# Mutating a nanobody against the type I restriction enzyme R protein N terminus

The target is the type I restriction enzyme R protein N terminus (HSDR_N) from Ekhidna.

Target sequence: MHPLKLPEFDYQVEGNNIFCQVRKKWVVLTPEEWVRQHFINLLVAHLNYPKGLFKLEHSMRYFKNQKRSDISVLDKGGEMFLLVECKAPNVKLDQKVVNQVSAYNKVLDSQYLAITNGMTHFIWKKEELGFKQIKEFPFYQS

Starting nanobody, numbered sequentially along the chain: DVQLQASGGGSVQAGGSLRLSCVASQNVVSRYVMGWYRQVPGSQRERVALIFTDYSFSAGSVEGRFTISRDNAKNSIYLQMNNLKPEDSAVYYCRAQGRRAYWGQGTQVTVSS

Co-folded model of the target and the binder:
């Protein structure tokens, strides 16, 4: 498996499956899922994100056939706090990925957007005139 | 077994600055999630800032005023604290999180108005 620039954790792997601590079930271990599980661990174990507010199977119908969920986390009031697009480690992050995340927010209205391939991470914060790229990933507080 | 030694606390007037240091006994700073926490008596410890690899994370209450950094060669992390306010007074602890957490003993920061 590809080493990532994300914190290590005690993952569970059986055959071609990895256990998802948020979904409470075994899912197919793909390179993208490897990134997703590591990023979930970052959020839960280190940034205080409560597991109960995650929506991993959330899909957006804006571009048709968007079936696979990214990481979505709600605030305590039920509004979208964070949306994360996860890519496999060998996928170069470019403008097409940024545009796709922006389309999510036109429907979901998230406070923060992020893109990661497990090696590089980009974060944006919603402001009055649009999203501004920031360097620091938010603790769960807002 | 990881030992952490925090230092650099003290008393300062509001608006002043302090720099905290934390030295680890093992080569963990490059591999673990390192951080600073603070606690006032009667309250739970509050996350202040974290660092992992080239990425840092800060609490909103200290955003723009505190900066976490690391020096892998010295196996150390730092917290530069600027524009200090009385509400920043607390015991500051460093933490190293691998598969388990290790804590330093803490260093007192006191900000007078």
């Amino acid at each position: 498996m590809h080493p990532l620039k994300l914190p290590e954790f005690d993952y569970q792997v059986e055959g071609n499956n990895i256990f998802c601590q948020v979904r409470k079930k075994w899912v197919v271990l793909t390179p993208e899922e490897w990134v997703r599980q590591h990023f979930i661990n970052l959020l839960v174990a280190h940034l205080n994100y409560p597991k109960g507010l995650f929506k991993l199977e959330h899909s957006m119908r804006y571009f048709k056939n968007q079936k696979r969920s990214d990481i979505s986390v709600l605030d305590k009031g039920g509004e979208m706090f964070l949306l994360v697009e996860c890519k496999a480690p060998n996928v170069k992050l470019d403008q097409k990925v940024v545009n796709q995340v922006s389309a999510y927010n036109k429907v979901l209205d998230s406070q923060y957007l992020a893109i990661t391939n497990g090696m590089t991470h980009f974060i944006w914060k919603k402001e009055e005139l649009g999203f501004k790229q920031i360097k620091e990933f938010p603790f769960y507080q807002s | 077994d990881v030992q952490l030694q925090a230092s650099g606390g003290g008393s300062v007037q509001a608006g002043g600055s302090l720099r905290l240091s934390c030295v680890a006994s093992q080569n963990v700073v490059s591999r673990y999630v390192m951080g600073w926490y603070r606690q006032v008596p009667g309250s739970q410890r509050e996350r202040v800032a974290l660092i992992f690899t080239d990425y840092s994370f800060s609490a909103g209450s200290v955003e723009g005023r505190f900066t976490i950094s690391r020096d892998n060669a010295k196996n150390s992390i730092y917290l530069q604290m600027n524009n200090l306010k009385p509400e920043d007074s607390a015991v500051y602890y460093c933490r190293a999180q691998g598969r388990r957490a290790y804590w330093g003993q803490g260093t007192q920061v006191t900000v007078s108005s």

All structures here are computed models, and the binding outcomes drawn from them are predictions rather than measurements.

## Val33Met/Ser58Arg

The binder's Val33, in CDR1, rests against target Pro7 and His46, while its Ser58, in CDR2, hydrogen-bonds to target Glu136. All told, the Val33Met/Ser58Arg variant is predicted to bind more strongly than the starting design, and it becomes the reference.

Met33 touches only His46. Arg58 lies along Glu136 and forms a salt bridge with it, and another bridge appears between binder Glu63 and target Lys125. Charge pairing plausibly helps, but neither mutation can take the credit alone.

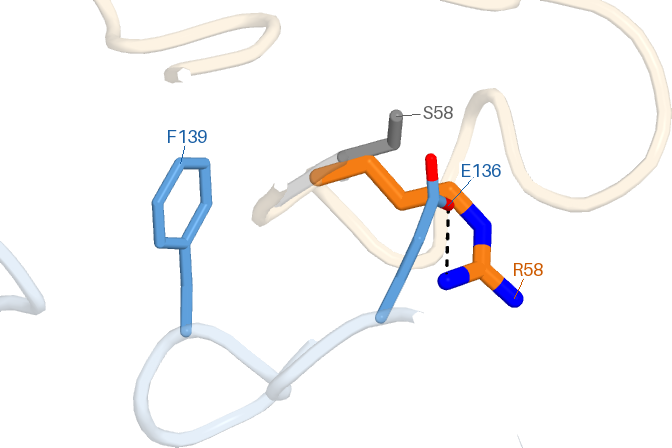
Ser58Arg beside target Glu136 and Phe139, with the old side chain in gray, the new one in orange and target residues in blue. Throughout, dashed lines are the polar contacts of just the one model drawn; a bond that most other predictions lack is treated as absent in the text.

## Tyr55Met

Tyr55, in CDR2, leans on target His121 and hydrogen-bonds to its backbone. In this model, Tyr55Met appears to leave the binder better at binding the target, so it joins the reference.

Met55 gives up the hydrogen bond but touches target Leu42 and Phe137 as well as His121. A flexible, nonpolar chain probably fits this largely hydrophobic patch better than a rigid ring.

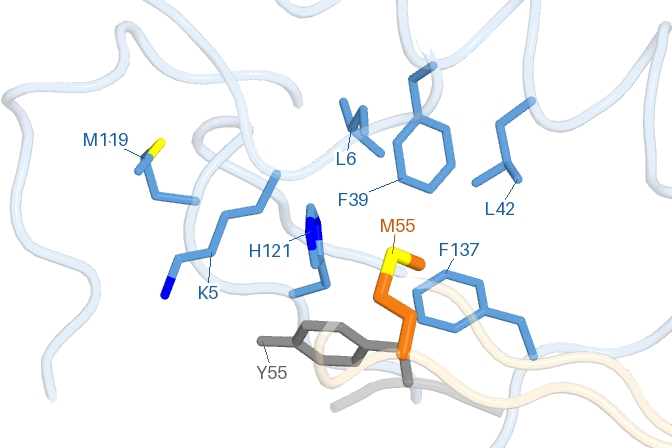
Tyr55Met among target Leu6, Phe39, Leu42, His121 and Phe137.

## Met33His

The binder's Met33 sits against His46, on a target helix. The prediction for Met33His is severely impaired binding, and methionine stays.

The model finds no reliable placement for the nanobody, so there are no new contacts to inspect. A polar, inflexible ring may be a poor substitute where valine and methionine both offer a nonpolar surface.

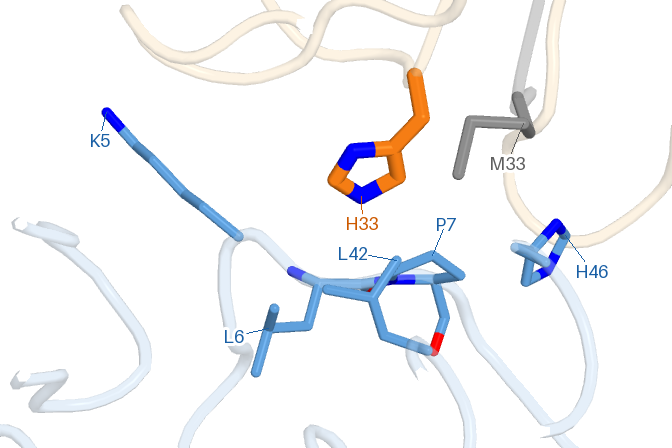
Met33His near target Pro7, Leu42 and His46.

## Phe57Leu

Phe57, in CDR2, nestles among target Leu42, Leu47, Phe137 and Phe139. Against the reference, Phe57Leu is computed to be far worse and is dropped.

No dependable binding arrangement emerges. Leucine is hydrophobic too, but it is smaller and lacks the flat ring that presumably lets phenylalanine span this cluster.

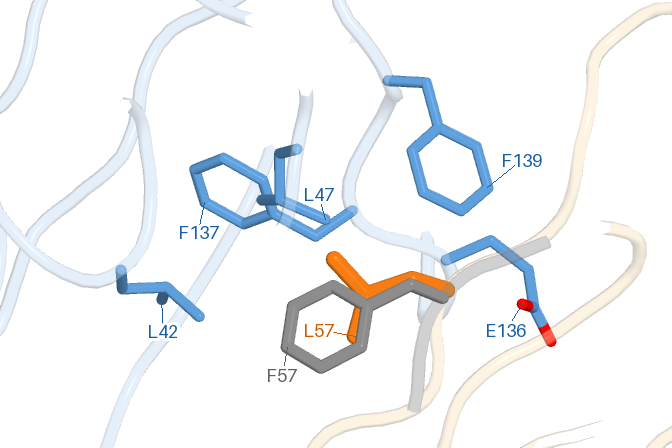
Phe57Leu with target Leu42, Leu47, Phe137 and Phe139.

## Met33Gly

This mutation removes the binder side chain that touches target His46. The modeled complex suggests that Met33Gly greatly loosens binding, so the reference is unchanged.

As with histidine, the docking becomes uncertain. Glycine offers nothing to pack with and makes the backbone more flexible, either of which could contribute.

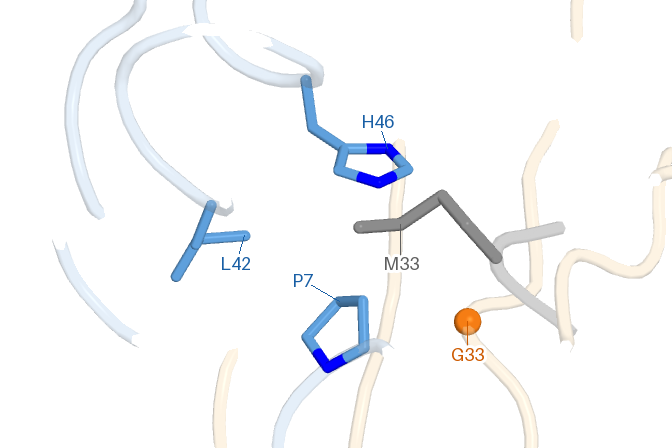
Met33Gly near target Pro7, Leu42 and His46.

## Arg58Glu

The binder's Arg58 forms a salt bridge with Glu136, in a target loop. Overall, the Arg58Glu variant is expected to bind more weakly and is not kept.

Glu58 puts a negative charge close to Glu136, and repulsion is the likely cost. Binder Ser56 also loses its hold on Glu136, and binder Gln97 leaves target His46.

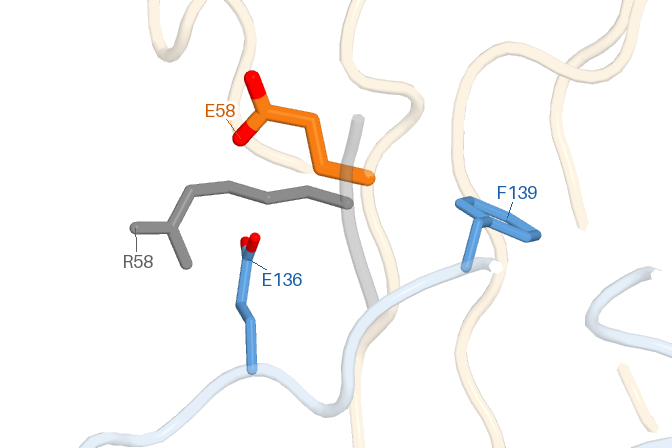
Arg58Glu beside target Glu136 and Phe139.

## Met55Phe

The binder's Met55 contacts target Leu42, His121 and Phe137. In the model, Met55Phe appears to leave the nanobody a poorer binder, and Met55 remains.

Phe55 keeps all three partners and adds target Phe39, yet the neighboring binder Ser56 loses its contacts with target Glu136. The ring may fit only by shifting CDR2, a reminder that touching more residues need not mean fitting better.

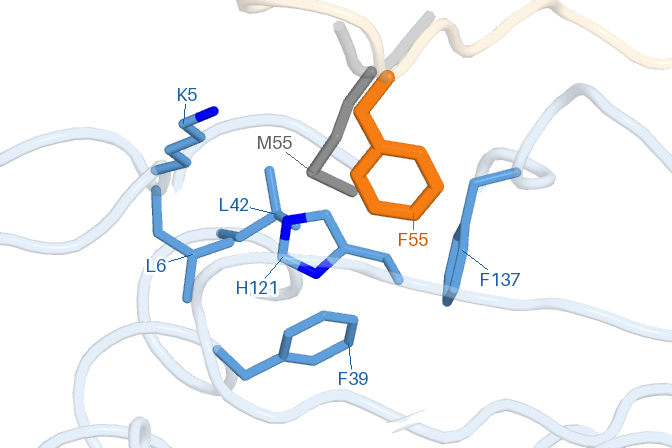
Met55Phe among target Phe39, Leu42, His121 and Phe137.

## Ser56Tyr/Phe57Leu

The binder's Ser56 hydrogen-bonds to target Glu136 and pairs backbone to backbone with Phe137. Beside it, Phe57 contacts target Leu42, Leu47, Phe137 and Phe139. Modeling of Ser56Tyr/Phe57Leu points to impaired binding, and neither mutation is carried forward.

Tyr56 lies against target Lys135 and Glu136 and makes backbone hydrogen bonds with Lys135 and Phe137, but Leu57 reaches only Phe137. Since Phe57Leu alone fares much worse, the tyrosine may partly offset the lost packing.

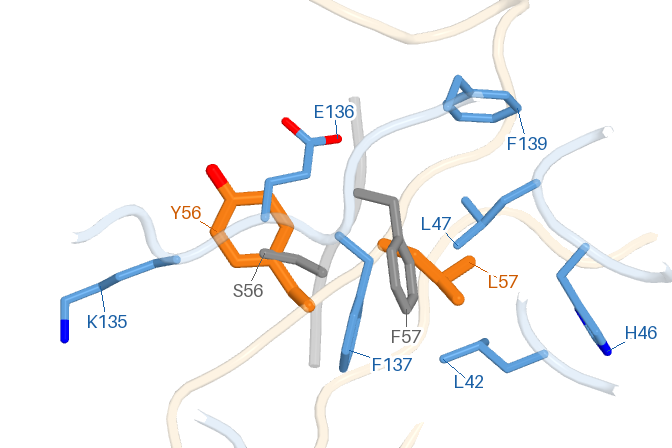
Ser56Tyr/Phe57Leu with target Leu42, Leu47, Lys135, Glu136, Phe137 and Phe139.

## Phe52Ile

Phe52, in CDR2, covers Lys5, Leu6 and Pro7 near the start of the target chain. Phe52Ile is predicted to fall far below the reference and is set aside.

Ile52 retains Lys5 and Leu6 but misses Pro7, which binder Met33 now touches. Elsewhere, binder Met55 loses target Leu42, and binder Ala59 loses target Phe139. Aromatic rings stack well on proline, and losing that support may unsettle the wider interface.

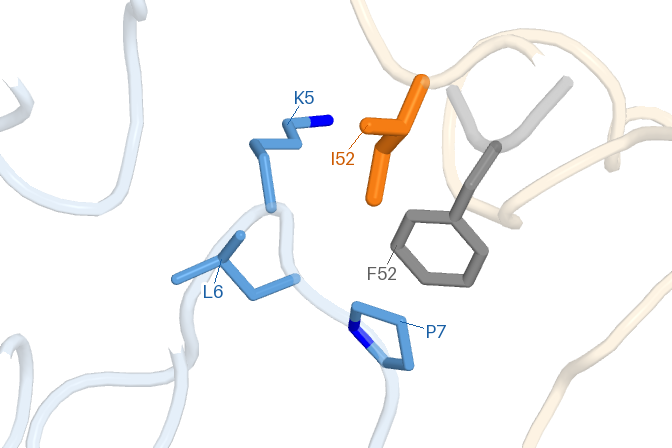
Phe52Ile against target Lys5, Leu6 and Pro7.

## Met55Val

The binder's Met55 extends to target Leu42, His121 and Phe137. The modeled complex suggests that Met55Val sharply weakens binding, so the reference holds.

Val55 still touches His121 and Phe137 but falls short of Leu42. Taken with the tyrosine and phenylalanine results, this implies that the position needs both reach and flexibility.

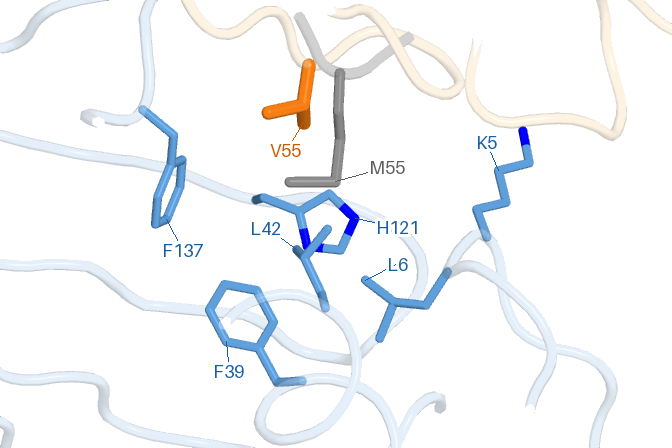
Met55Val among target Leu42, His121 and Phe137.

## Ser56Ala

The binder's Ser56 touches and hydrogen-bonds to target Glu136, while its backbone pairs with Phe137. On balance, the Ser56Ala variant is predicted to bind more strongly, and it becomes the reference.

Ala56 keeps only the backbone bond, and binder Gln97 leaves target His46. However, binder Arg58 gains a backbone hydrogen bond with target Phe137 and packs against Pro138, while binder Gly60 pairs with the backbone of target Ser142. Removing the hydroxyl seems to let this stretch settle more closely along the target's C-terminal loop.

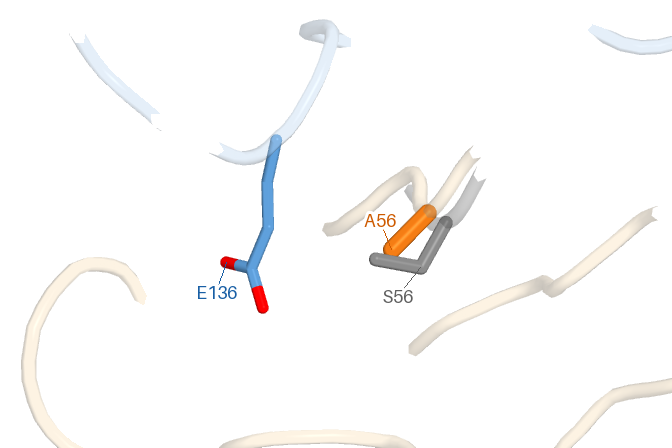
Ser56Ala beside target Glu136.

## Phe52Asp

In the current reference, the binder's Phe52 rests on target Leu6 and Pro7. In this model, Phe52Asp appears to leave the binder far worse at binding, and it is discarded.

The nanobody has no well-defined position on the target. Aspartate is short and charged, so it probably neither covers these nonpolar residues nor tolerates burial against them.

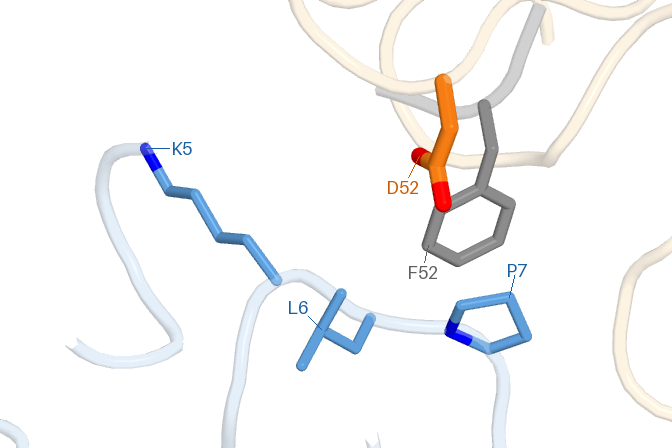
Phe52Asp near target Lys5, Leu6 and Pro7.

## Arg58Lys

The binder's Arg58 bridges to target Glu136, touches Pro138 and bonds to the backbone of Phe137. The prediction for Arg58Lys is reduced binding, so arginine stays.

Lys58 preserves the salt bridge but loses Pro138 and Phe137. Binder Gly60 also lets go of target Ser142, and binder Glu63 of target Lys125. Positive charge alone seems insufficient, and arginine's longer reach and broad, flat tip may help seat the segment.

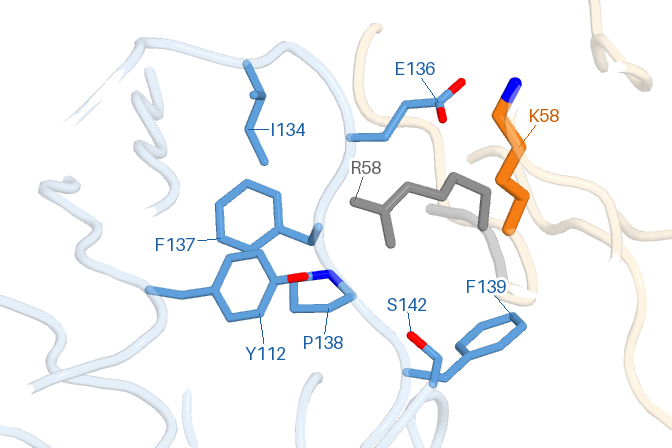
Arg58Lys with target Glu136, Phe137, Pro138 and Ser142.

## Ala59Tyr

Ala59, in CDR2, sets its methyl group against target Phe139. Compared with the reference, Ala59Tyr is computed to be much worse and is not adopted.

Tyr59 still contacts Phe139, but binder Arg58 loses target Phe137 and Pro138, and binder Gly60 loses its backbone pairing with target Ser142. The bulky ring probably props the two chains apart.

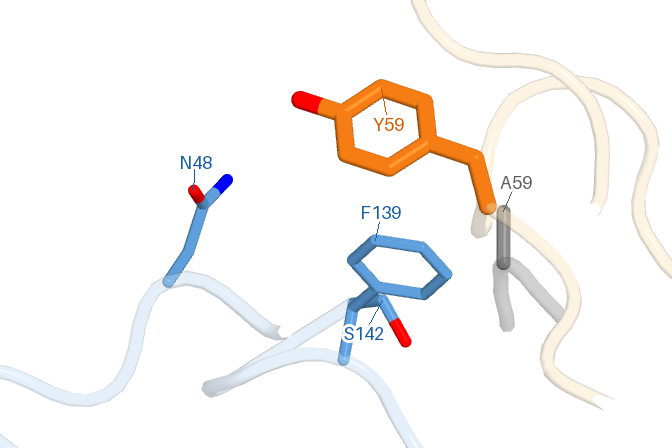
Ala59Tyr near target Asn48, Phe139 and Ser142.

## Arg58Tyr

The binder's Arg58 engages target Glu136 by charge, Phe137 through the backbone and Pro138 by packing. The modeled complex suggests that Arg58Tyr loosens binding greatly, and the reference stands.

Tyr58 merely rests on Glu136. Binder Gly60 loses target Ser142 and binder Met55 loses target Phe137, although binder Leu50 and Gln97 regain target His46. A neutral ring apparently supplies neither the charge nor the fit of arginine.

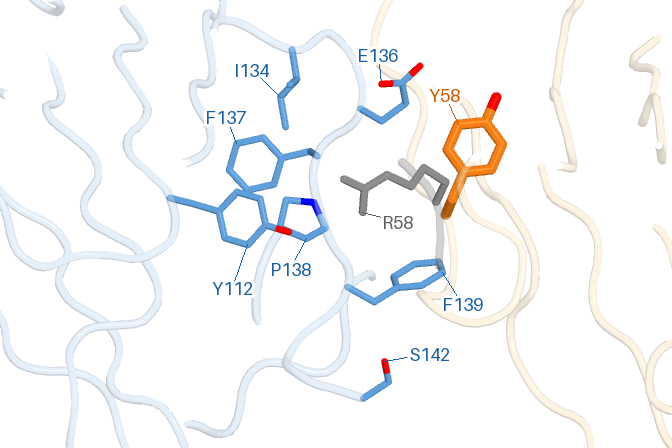
Arg58Tyr with target Glu136, Phe137, Pro138 and Ser142.

## Phe57Trp

The binder's Phe57 lies between target Leu42, Leu47, Phe137 and Phe139. All told, the Phe57Trp variant is expected to bind far more weakly, so phenylalanine is retained.

Trp57 keeps both target phenylalanines and hydrogen-bonds to the Phe137 backbone, but it loses both leucines. Binder Arg58 also loses its packing and its backbone bond. With leucine seemingly too small and tryptophan too large, this pocket looks selective for size and shape.

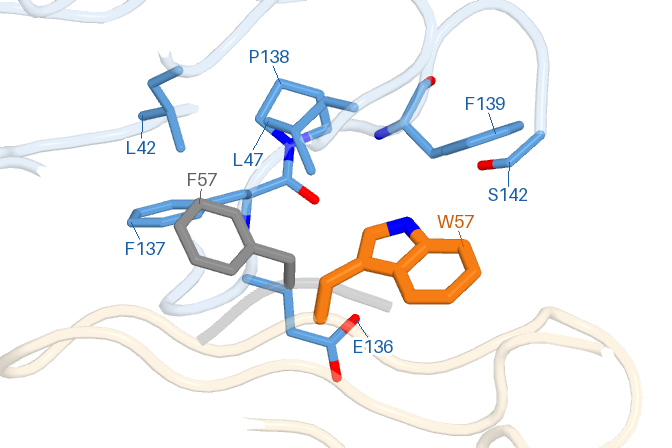
Phe57Trp among target Leu42, Leu47, Phe137 and Phe139.

## Leu50Val/Asp54Glu

In CDR2, Leu50 touches target Phe139, while Asp54 has no consistent partner on the target. In this model, Leu50Val/Asp54Glu appears to leave the binder much worse at binding, and both mutations are dropped.

The model cannot place the nanobody with confidence. Valine might fall short of Phe139, or glutamate might disturb the loop, but this variant cannot separate the two.

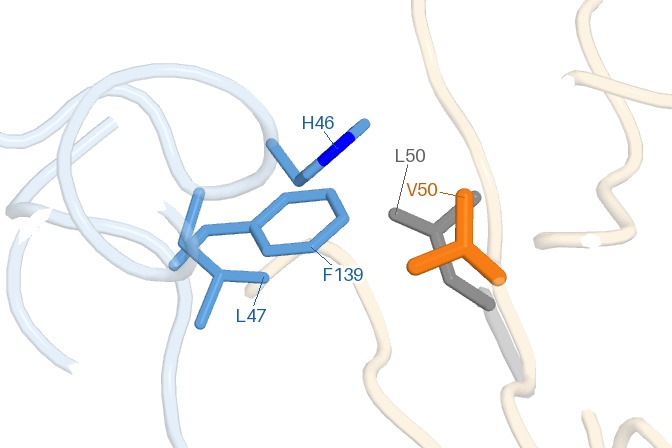
Leu50Val near target His46, Leu47 and Phe139.

## The resulting design

The best design carries Val33Met/Tyr55Met/Ser56Ala/Ser58Arg. It is predicted to bind far better than the starting nanobody, with a confidently modeled interface.

Final sequence: DVQLQASGGGSVQAGGSLRLSCVASQNVVSRYMMGWYRQVPGSQRERVALIFTDMAFRAGSVEGRFTISRDNAKNSIYLQMNNLKPEDSAVYYCRAQGRRAYWGQGTQVTVSS

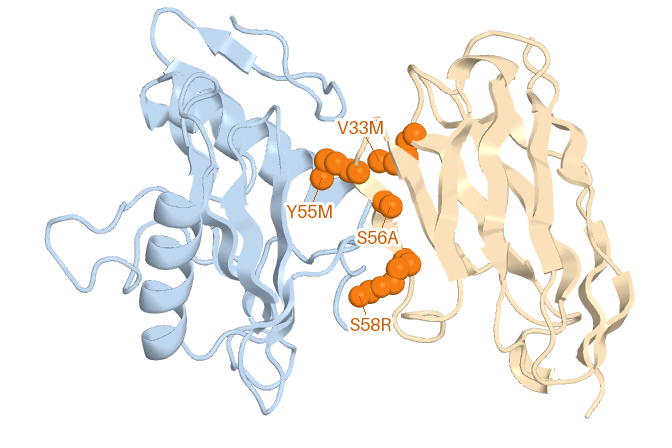
The whole final complex, with the target in pale blue, the binder in pale orange and the side chains that differ from the start as orange spheres.

## What this target wants from a binder

The predictions favor a hydrophobic interface carried mainly by CDR2. Binder position 57 prefers phenylalanine, set among target Leu42, Leu47, Phe137 and Phe139, and position 52 prefers phenylalanine over target Leu6 and Pro7. Position 55 does best with flexible methionine, which in the final model touches target Leu6, His121 and Phe137. In CDR1, position 33 accepts valine or methionine against target His46.

Along the target's C-terminal loop, the models favor close backbone pairing, with alanine at binder positions 56 and 59 and arginine at 58 to meet target Glu136. Binder Leu50 and the framework residues Arg47, Gly60 and Glu63 add contacts, though none is tested alone.

The predictions argue against resizing either phenylalanine, putting a charge at 52, or placing histidine or glycine at 33. They also disfavor rings or a short branched chain at 55, bulk at 59, and glutamate, tyrosine or even lysine at 58. An extra contact or hydrogen bond appears to be a poor trade when it costs neighboring residues their fit.